# Reshaping a minibinder for a cysteine-rich domain-containing protein

Our target was a cysteine-rich domain-containing protein.

Target sequence: MMAVQNINTLNMYNVKKIVTTCPHCFNTLKNEYPALGGHFEVIHHSQYLQELINNGKLTVQGGEFRGKKITYHDSCYMGRANGIYEAPRDVLTALDADLVELKRCRTTGLCCGAGGAQMFKEDEKGDKRINTERAEEILETDATIVAANCPFCITMLQDGMKAKDKQDDIMVYDLSEMIVKGNNW

Starting binder: ASGIIPFVFPNAPGEAIIVIPPRDPDPVPPIVRIPVPPPPPPNTPVGKAMFRVSEKLKKIVIEEEEDPKKKERLEKALELIREQYEEGRRA

The two are predicted to dock like this:
Amino acid sequence: MMAVQNINTLNMYNVKKIVTTCPHCFNTLKNEYPALGGHFEVIHHSQYLQELINNGKLTVQGGEFRGKKITYHDSCYMGRANGIYEAPRDVLTALDADLVELKRCRTTGLCCGAGGAQMFKEDEKGDKRINTERAEEILETDATIVAANCPFCITMLQDGMKAKDKQDDIMVYDLSEMIVKGNNW
Amino acid sequence: ASGIIPFVFPNAPGEAIIVIPPRDPDPVPPIVRIPVPPPPPPNTPVGKAMFRVSEKLKKIVIEEEEDPKKKERLEKALELIREQYEEGRRA
């Protein structure tokens, strides 16, 4: 009901293209709204940032991230579900990060398995193995920072670092946090 | 005369919003509210960062807009976005 009303409002104002920072909103608008008649070009802010940087319309700085060894975790909402792999990496490269890849990345990346409110209440037991496996892969790199694009992935990675007693050694950031911190926005 | 490109940002627990620039004769920007699973972090470091990125990108769009009337509409939408963010941050 609300989605149909939202689609009607967006269409009434002739909205065709939508930029989102939230991967859940990305999935809702891009993959769920079409079944209700809502057809929008949905892009993630990393794709929009990539475009602006490439076109010279936005200049970014790395700040504290310049020259840091940083790794990137592909979330299933961005990667497997929607095929977005390079835009986040291009943004990290624009921050002058020393990007190192995880053993399993892009199409082979681990999915955090998150979804729905049910998962939050019960997932501590079910998701612990994924947390540990991903944490071990991060610790096999020389990276001191791991970047991600999903709140669930951030929680998983933080839990994994804590389980390894590395929560003070390896910082976990959302891509938006890194952009803001690097550029003092 | 080009199309409107609104941005989505988290606003309150379990909700994200789109604020659409107003059109004549209706001066009030519409707000589209999107339920999201599980709650977005409106008053967390990630939520603040998502807002700041969205705000910066909107300022670029406004600066590049040549039509004064459309620019004013974009500015009205940005002002409402800031108000909604502050309300969500306090909640």

Every structure and binding effect here was predicted by computation, and none was measured.

## The loop facing target H24 and C25

Step 1 was the binder substitution V36→N. Against the reference, our best design so far and here the starting one, it likely tied on binding. Valine in this loop had rested on target C25, whereas the asparagine made a backbone hydrogen bond to target T28. One contact may have paid for the other, and we kept the reference.

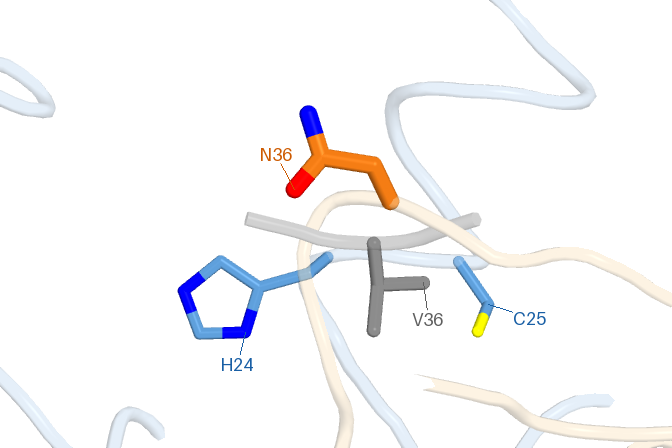
Binder V36→N near target H24 and C25, with the old side chain gray, the new one orange and target residues blue. Each close-up shows one of several predicted models, with close polar atoms joined by dashes; the text goes by what most predictions agree on, which may be fewer bonds.

In step 2, V28→P, V36→N and P38→F left the binder about as sticky as before in the model, so none was kept. Binder position 28 had no steady contact either way. Binder N36 now hydrogen-bonded to target H24 and lay against H24 and C25. Where proline had only grazed target F120 and F152, the larger ring of binder F38 met target H24 and F152, yet the added contact brought no clear gain.

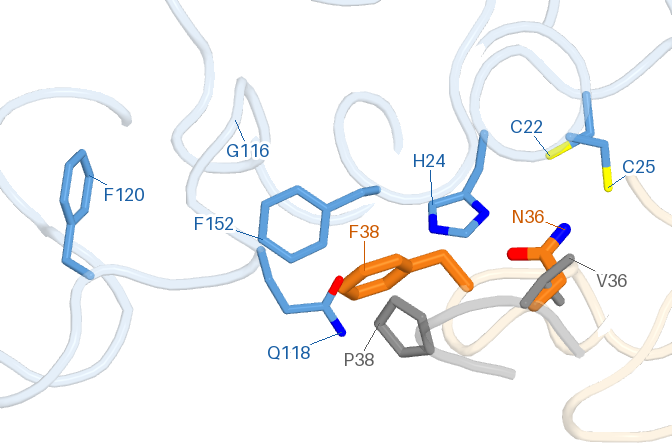
Binder P38→F and V36→N beside target H24, C25, F120 and F152.

## The target strand around V19 and its surroundings

Step 3 combined F7→V, P35→G, M50→F and R52→L, and the prediction was looser binding. Binder F7 had covered target V19 and Y48, but valine only brushed K17 and V19. Glycine at 35 nearly let go of target M2. In the binder's first helix, F50 retained target T21, while L52 kept target V180 and lost W185. The pose shifted, perhaps because several side chains shrank at once.

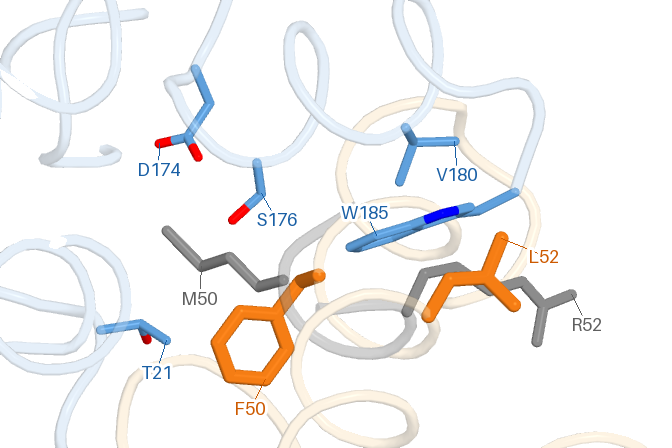
Binder M50→F and R52→L with target T21, V180 and W185.

The sequence containing F7→R, I18→L and I60→Q, step 4, was predicted to bind far more loosely. In a different pose, binder position 7 lost target V19 and Y48, and strand position 18 lost the target's own I18. Helix position 60 left target L58 and only skimmed K57. Polar side chains at two hydrophobic contacts were a plausible cause, though neither was tested alone.

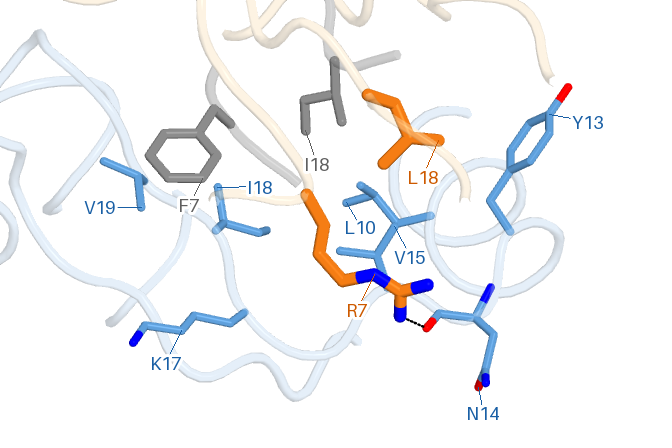
Binder I18→L and F7→R near target K17, I18 and V19.

In step 5, the P30→A variant seemed, by prediction, to bind about as strongly as the reference. Alanine still touched target Y13, suggesting that a small nonpolar side chain sufficed in this loop. Elsewhere, binder I20 gained target L10, while binder P6 lost its backbone hydrogen bond with target V19. We stayed with proline.

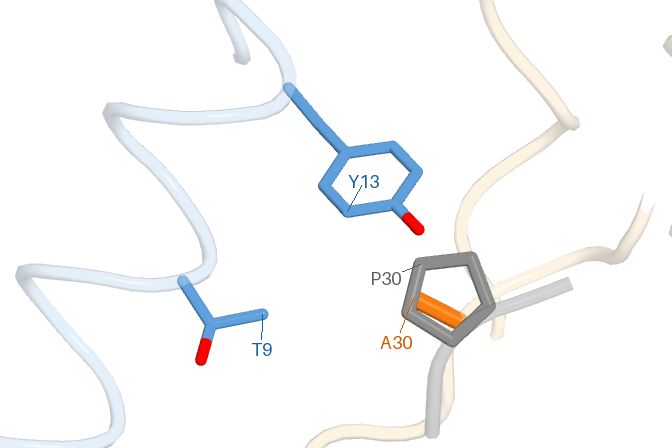
Binder P30→A beside target T9 and Y13.

## The binder's first helix and the loops before it

For step 6, with R23→Y, P37→L and L57→N, the computed strength of binding shrank sharply. Binder R23 had touched target M12 and Y13 and hydrogen-bonded to the M12 backbone, and tyrosine did none of this. Leucine at 37 scarcely reached target H24, the proline's partner. Helix position 57 left target Y48 and L49 for L52 and a hydrogen bond to the K57 backbone. The pose moved, and the new bond apparently could not offset the losses.

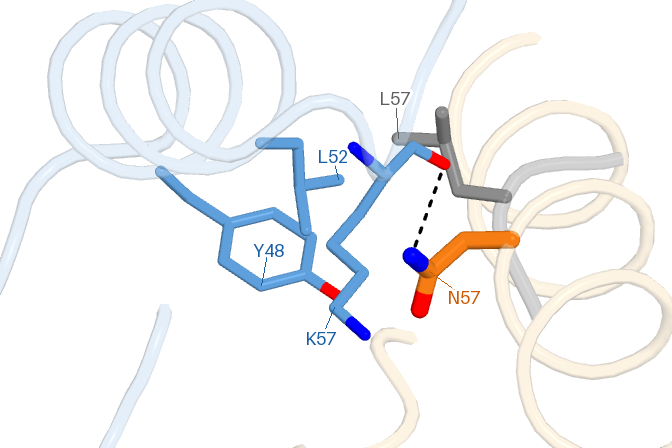
Binder L57→N with target Y48, L52 and K57, the old binder laid onto the new pose.

Step 7, A49→L, likely lost heavily to the reference on binding. This helix alanine had nestled against target S176, E177 and V180. Leucine instead met target P151 and I154 in a shifted pose, and the distant binder residues I5 and R23 lost contacts too. We can infer that the original site had little room beyond a methyl group.

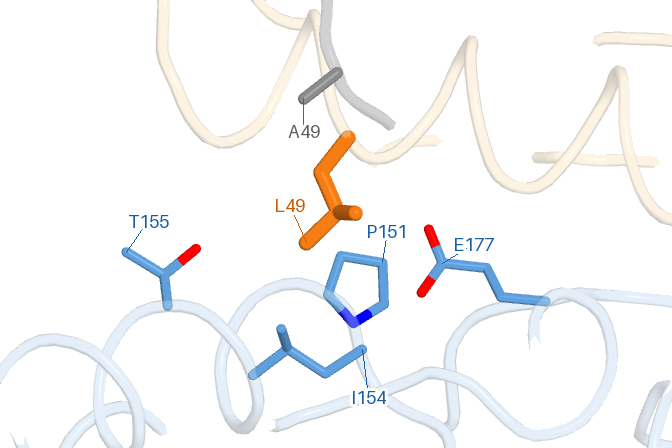
Binder A49→L with target P151, I154 and E177, the old binder laid onto the new pose.

In step 8, P30→L, V32→M, M50→T and V53→Y rendered the modelled binder far less sticky. Binder P30 had contacted target Y13, and binder V32 had met target N6, T9 and L10. On the helix, M50 had faced target T21, and V53 target H45, S176 and W185. No reliable pose emerged, so crowding by the larger side chains remained a guess.

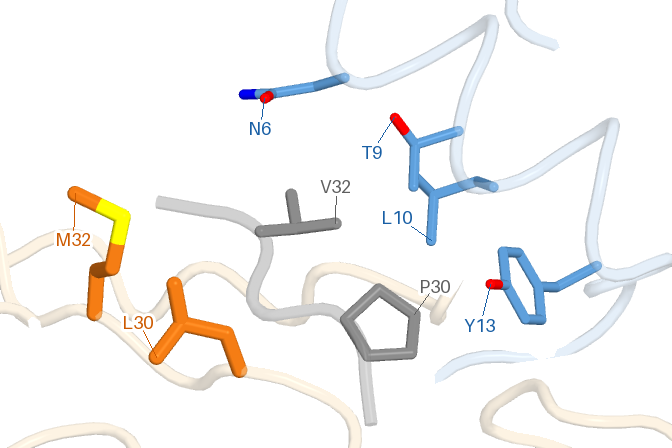
Binder V32→M and P30→L near target N6, T9, L10 and Y13, the variant laid onto the earlier design's pose.

As for step 9, with V36→N, P38→F and I60→V, the binder was predicted to hold more tightly, and it became the reference. Binder N36 stayed on target C25, binder F38 settled on target F152, and helix position 60 moved from target L58 to L52. Binder V8 and R52 also gained hydrogen bonds with target T21 and W185, respectively. Step 2 had shared two of these substitutions and only tied, which hinted at a role for V60, but it had also carried V28→P, so the cause was not isolated.

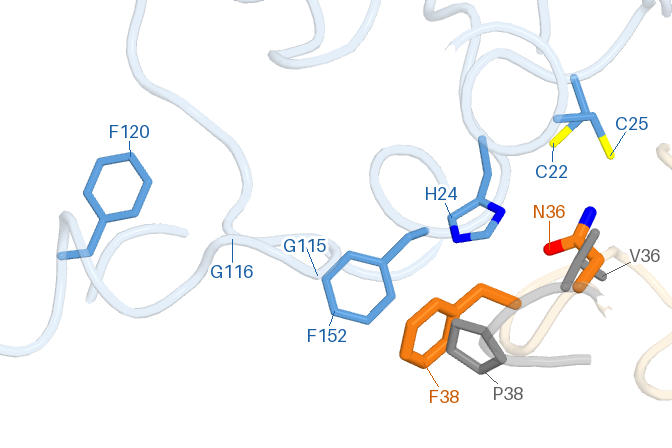
Binder V36→N and P38→F with target H24, C25, F120 and F152.

## The loops near target Y13 and F152

In step 10, the sequence containing R23→K bound more loosely in the prediction. Lysine kept the positive charge and the contact with target Y13, but lost the hydrogen bond to the target's M12 backbone. Binder V8 also lost a backbone bond with target T21. Arginine's longer reach and forked hydrogen-bonding tip probably supplied something that charge alone could not.

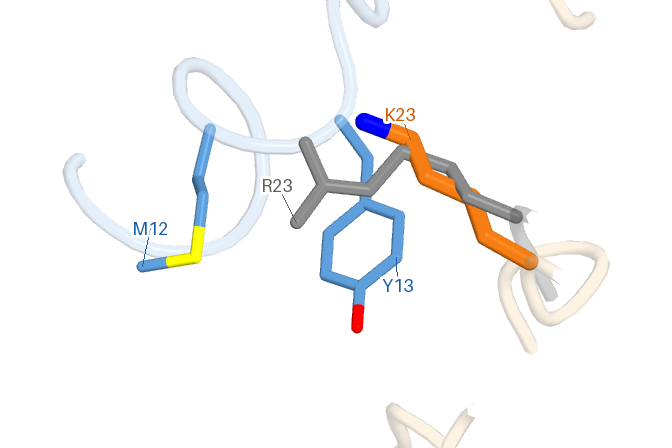
Binder R23→K beside target M12 and Y13.

It seemed from the model that the F38→I variant, step 11, bound far less strongly than the reference. Isoleucine lost target F152 and found no steady replacement. The pose slid, taking binder I5 and P6 off target K17, V15 and V19. A shorter side chain that branches next to the backbone may have both missed F152 and strained the loop.

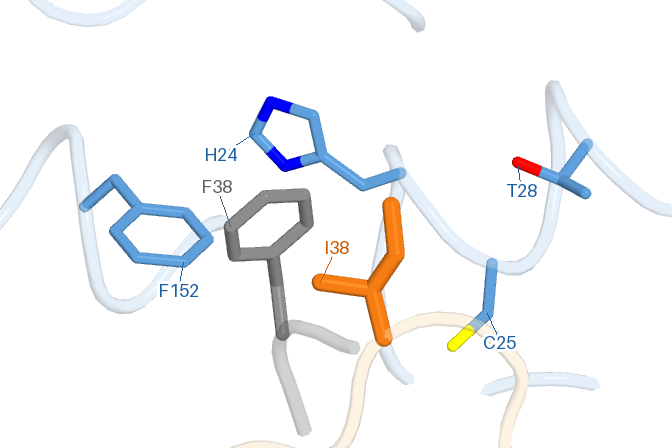
Binder F38→I with target H24, C25, T28 and F152, the old binder laid onto the new pose.

For the P27→D variant in step 12, the predicted strength of binding grew, and we carried it forward. Neither residue at this loop position touched the target steadily. Binder V53 gained target I179, while binder V8 lost its hydrogen bonds with target T21. The contacts did not explain the improvement.

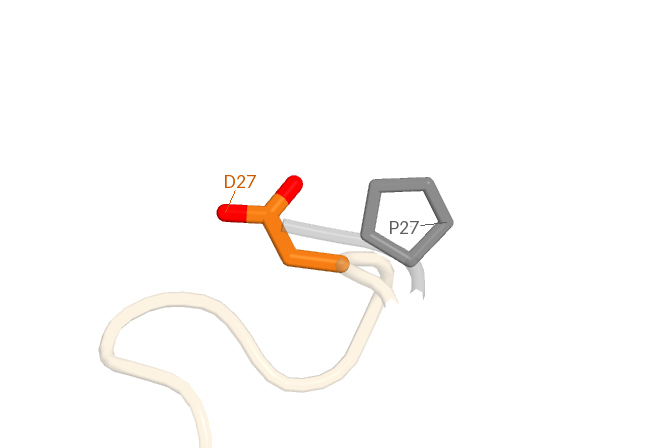
Binder P27→D, with no target residue close enough to be drawn.

Against that new reference, step 13's P25→D likely lost on binding by a wide margin. Again neither residue had a steady contact, but here the pose shifted, with binder P6 losing its bond to target V19 and binder V8 leaving target T20 and C25. Proline restricts the backbone, so this one may have held the loop in shape. Notice that the same substitution, two positions apart, gave opposite predictions.

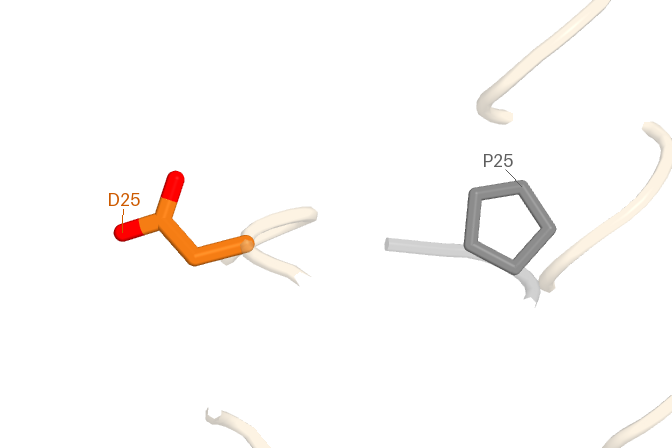
Binder P25→D, the old binder laid onto the new pose, with no target residue near enough to draw.

## Across the binder's strands, loops and helices

In step 14, V8→L, P30→V and S54→Y made the binder much less sticky in the computation. Strand position 8 kept its backbone bond with target V19 and its contacts with T20 and C25, and position 30 stayed on target Y13. Helix position 54 went from grazing target T21 to having no steady partner. These local contacts explained little, although elsewhere binder R23 lost target M12 and Y13, and binder I20 lost target L10.

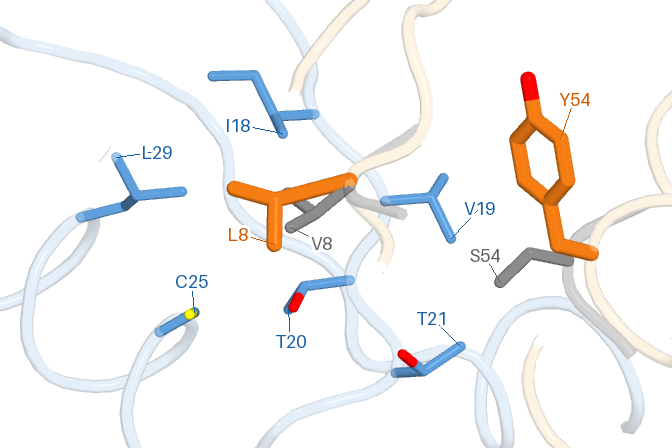
Binder V8→L and S54→Y near target V19, T20, T21 and C25.

With I4→E, P40→A, L57→Y and V61→A, step 15, the binder was expected to hold far more loosely. In the loops, position 4 lost its faint touch on target V15 and K17, and position 40 moved from target P151 to F152. On the helix, position 57 exchanged target Y48 and L49 for L52 and K57, and position 61 lost target Y48 as well. The pose shifted, possibly because a bulky tyrosine and a short alanine fitted that hydrophobic patch poorly.

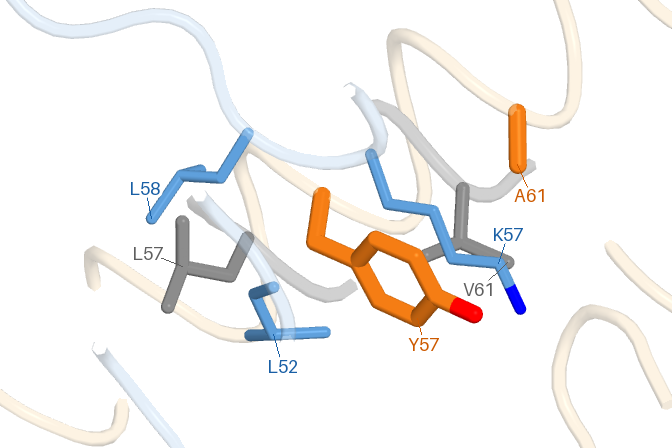
Binder L57→Y and V61→A with target L52, K57 and L58, the old binder laid onto the new pose.

In step 16, the sequence containing I4→F, I18→F and A49→V was modelled as binding much more loosely. Binder F4 made no steady contact, and position 18 left target I18 for L10. Valine at 49 abandoned target S176, E177 and V180 for P151 and I154 in a shifted pose, just as leucine had. That echo supported a size limit at 49, though the phenylalanines may have contributed.

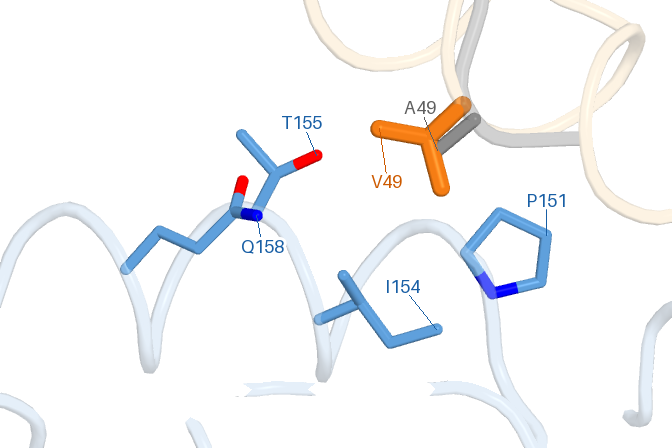
Binder A49→V with target P151, I154, T155 and Q158, the old binder laid onto the new pose.

In step 17, the variant with I20→V, V28→P, F38→K and I81→M appeared, by prediction, to bind more strongly than the reference, and replaced it. Binder V20 kept target Y13 but released L10, while position 28 and second-helix position 81 had no steady contacts before or after. In the reference, binder F38 had touched target H24 and F152. Lysine lay along target P151 and F152 and hydrogen-bonded to T155, and binder V8 regained a bond to target T21. A long hydrocarbon stem with a polar tip plausibly suited that mixed surface, but the gain belonged to the four substitutions together.

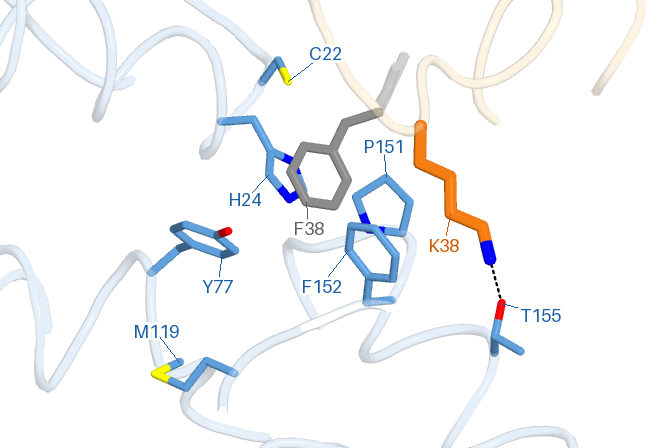
Binder F38→K with target H24, P151, F152 and T155.

## The whole interface

The best design came from step 17 and was predicted to bind far better than the start. It carried I20→V, P27→D, V28→P, V36→N, P38→K, I60→V and I81→M.

Final binder: ASGIIPFVFPNAPGEAIIVVPPRDPDDPPPIVRIPNPKPPPPNTPVGKAMFRVSEKLKKVVIEEEEDPKKKERLEKALELMREQYEEGRRA

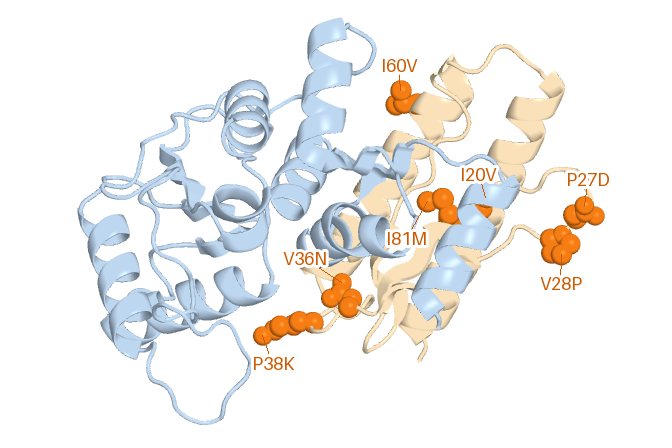
The final complex, with the target pale blue, the binder pale orange and side chains that differ from the start as orange spheres.

So what did this target want? The predictions favored backbone pairing of binder P6 and V8 with target V19, supported by hydrophobic side chains: binder F7 on target V19 and Y48, binder V32 on target N6, T9 and L10, and binder I34 on target C25 and L29. Along the binder's first helix, they favored a tiny alanine at 49 and aliphatic residues at 53, 57, 60 and 61, with binder E64 forming a salt bridge to target K57.

In the binder's loops, they favored arginine at 23 to reach the target's M12 backbone, and a side chain at 38 able to reach target F152, either phenylalanine or, in the best design, lysine. Proline at 25 and aspartate at 27 were preferred even without steady contacts.

The clearest things to avoid, each tested alone, were leucine at 49, isoleucine at 38, aspartate at 25 and, less severely, lysine at 23. Every variant that replaced binder F7 or L57 was also predicted to bind more weakly, though always in the company of other substitutions.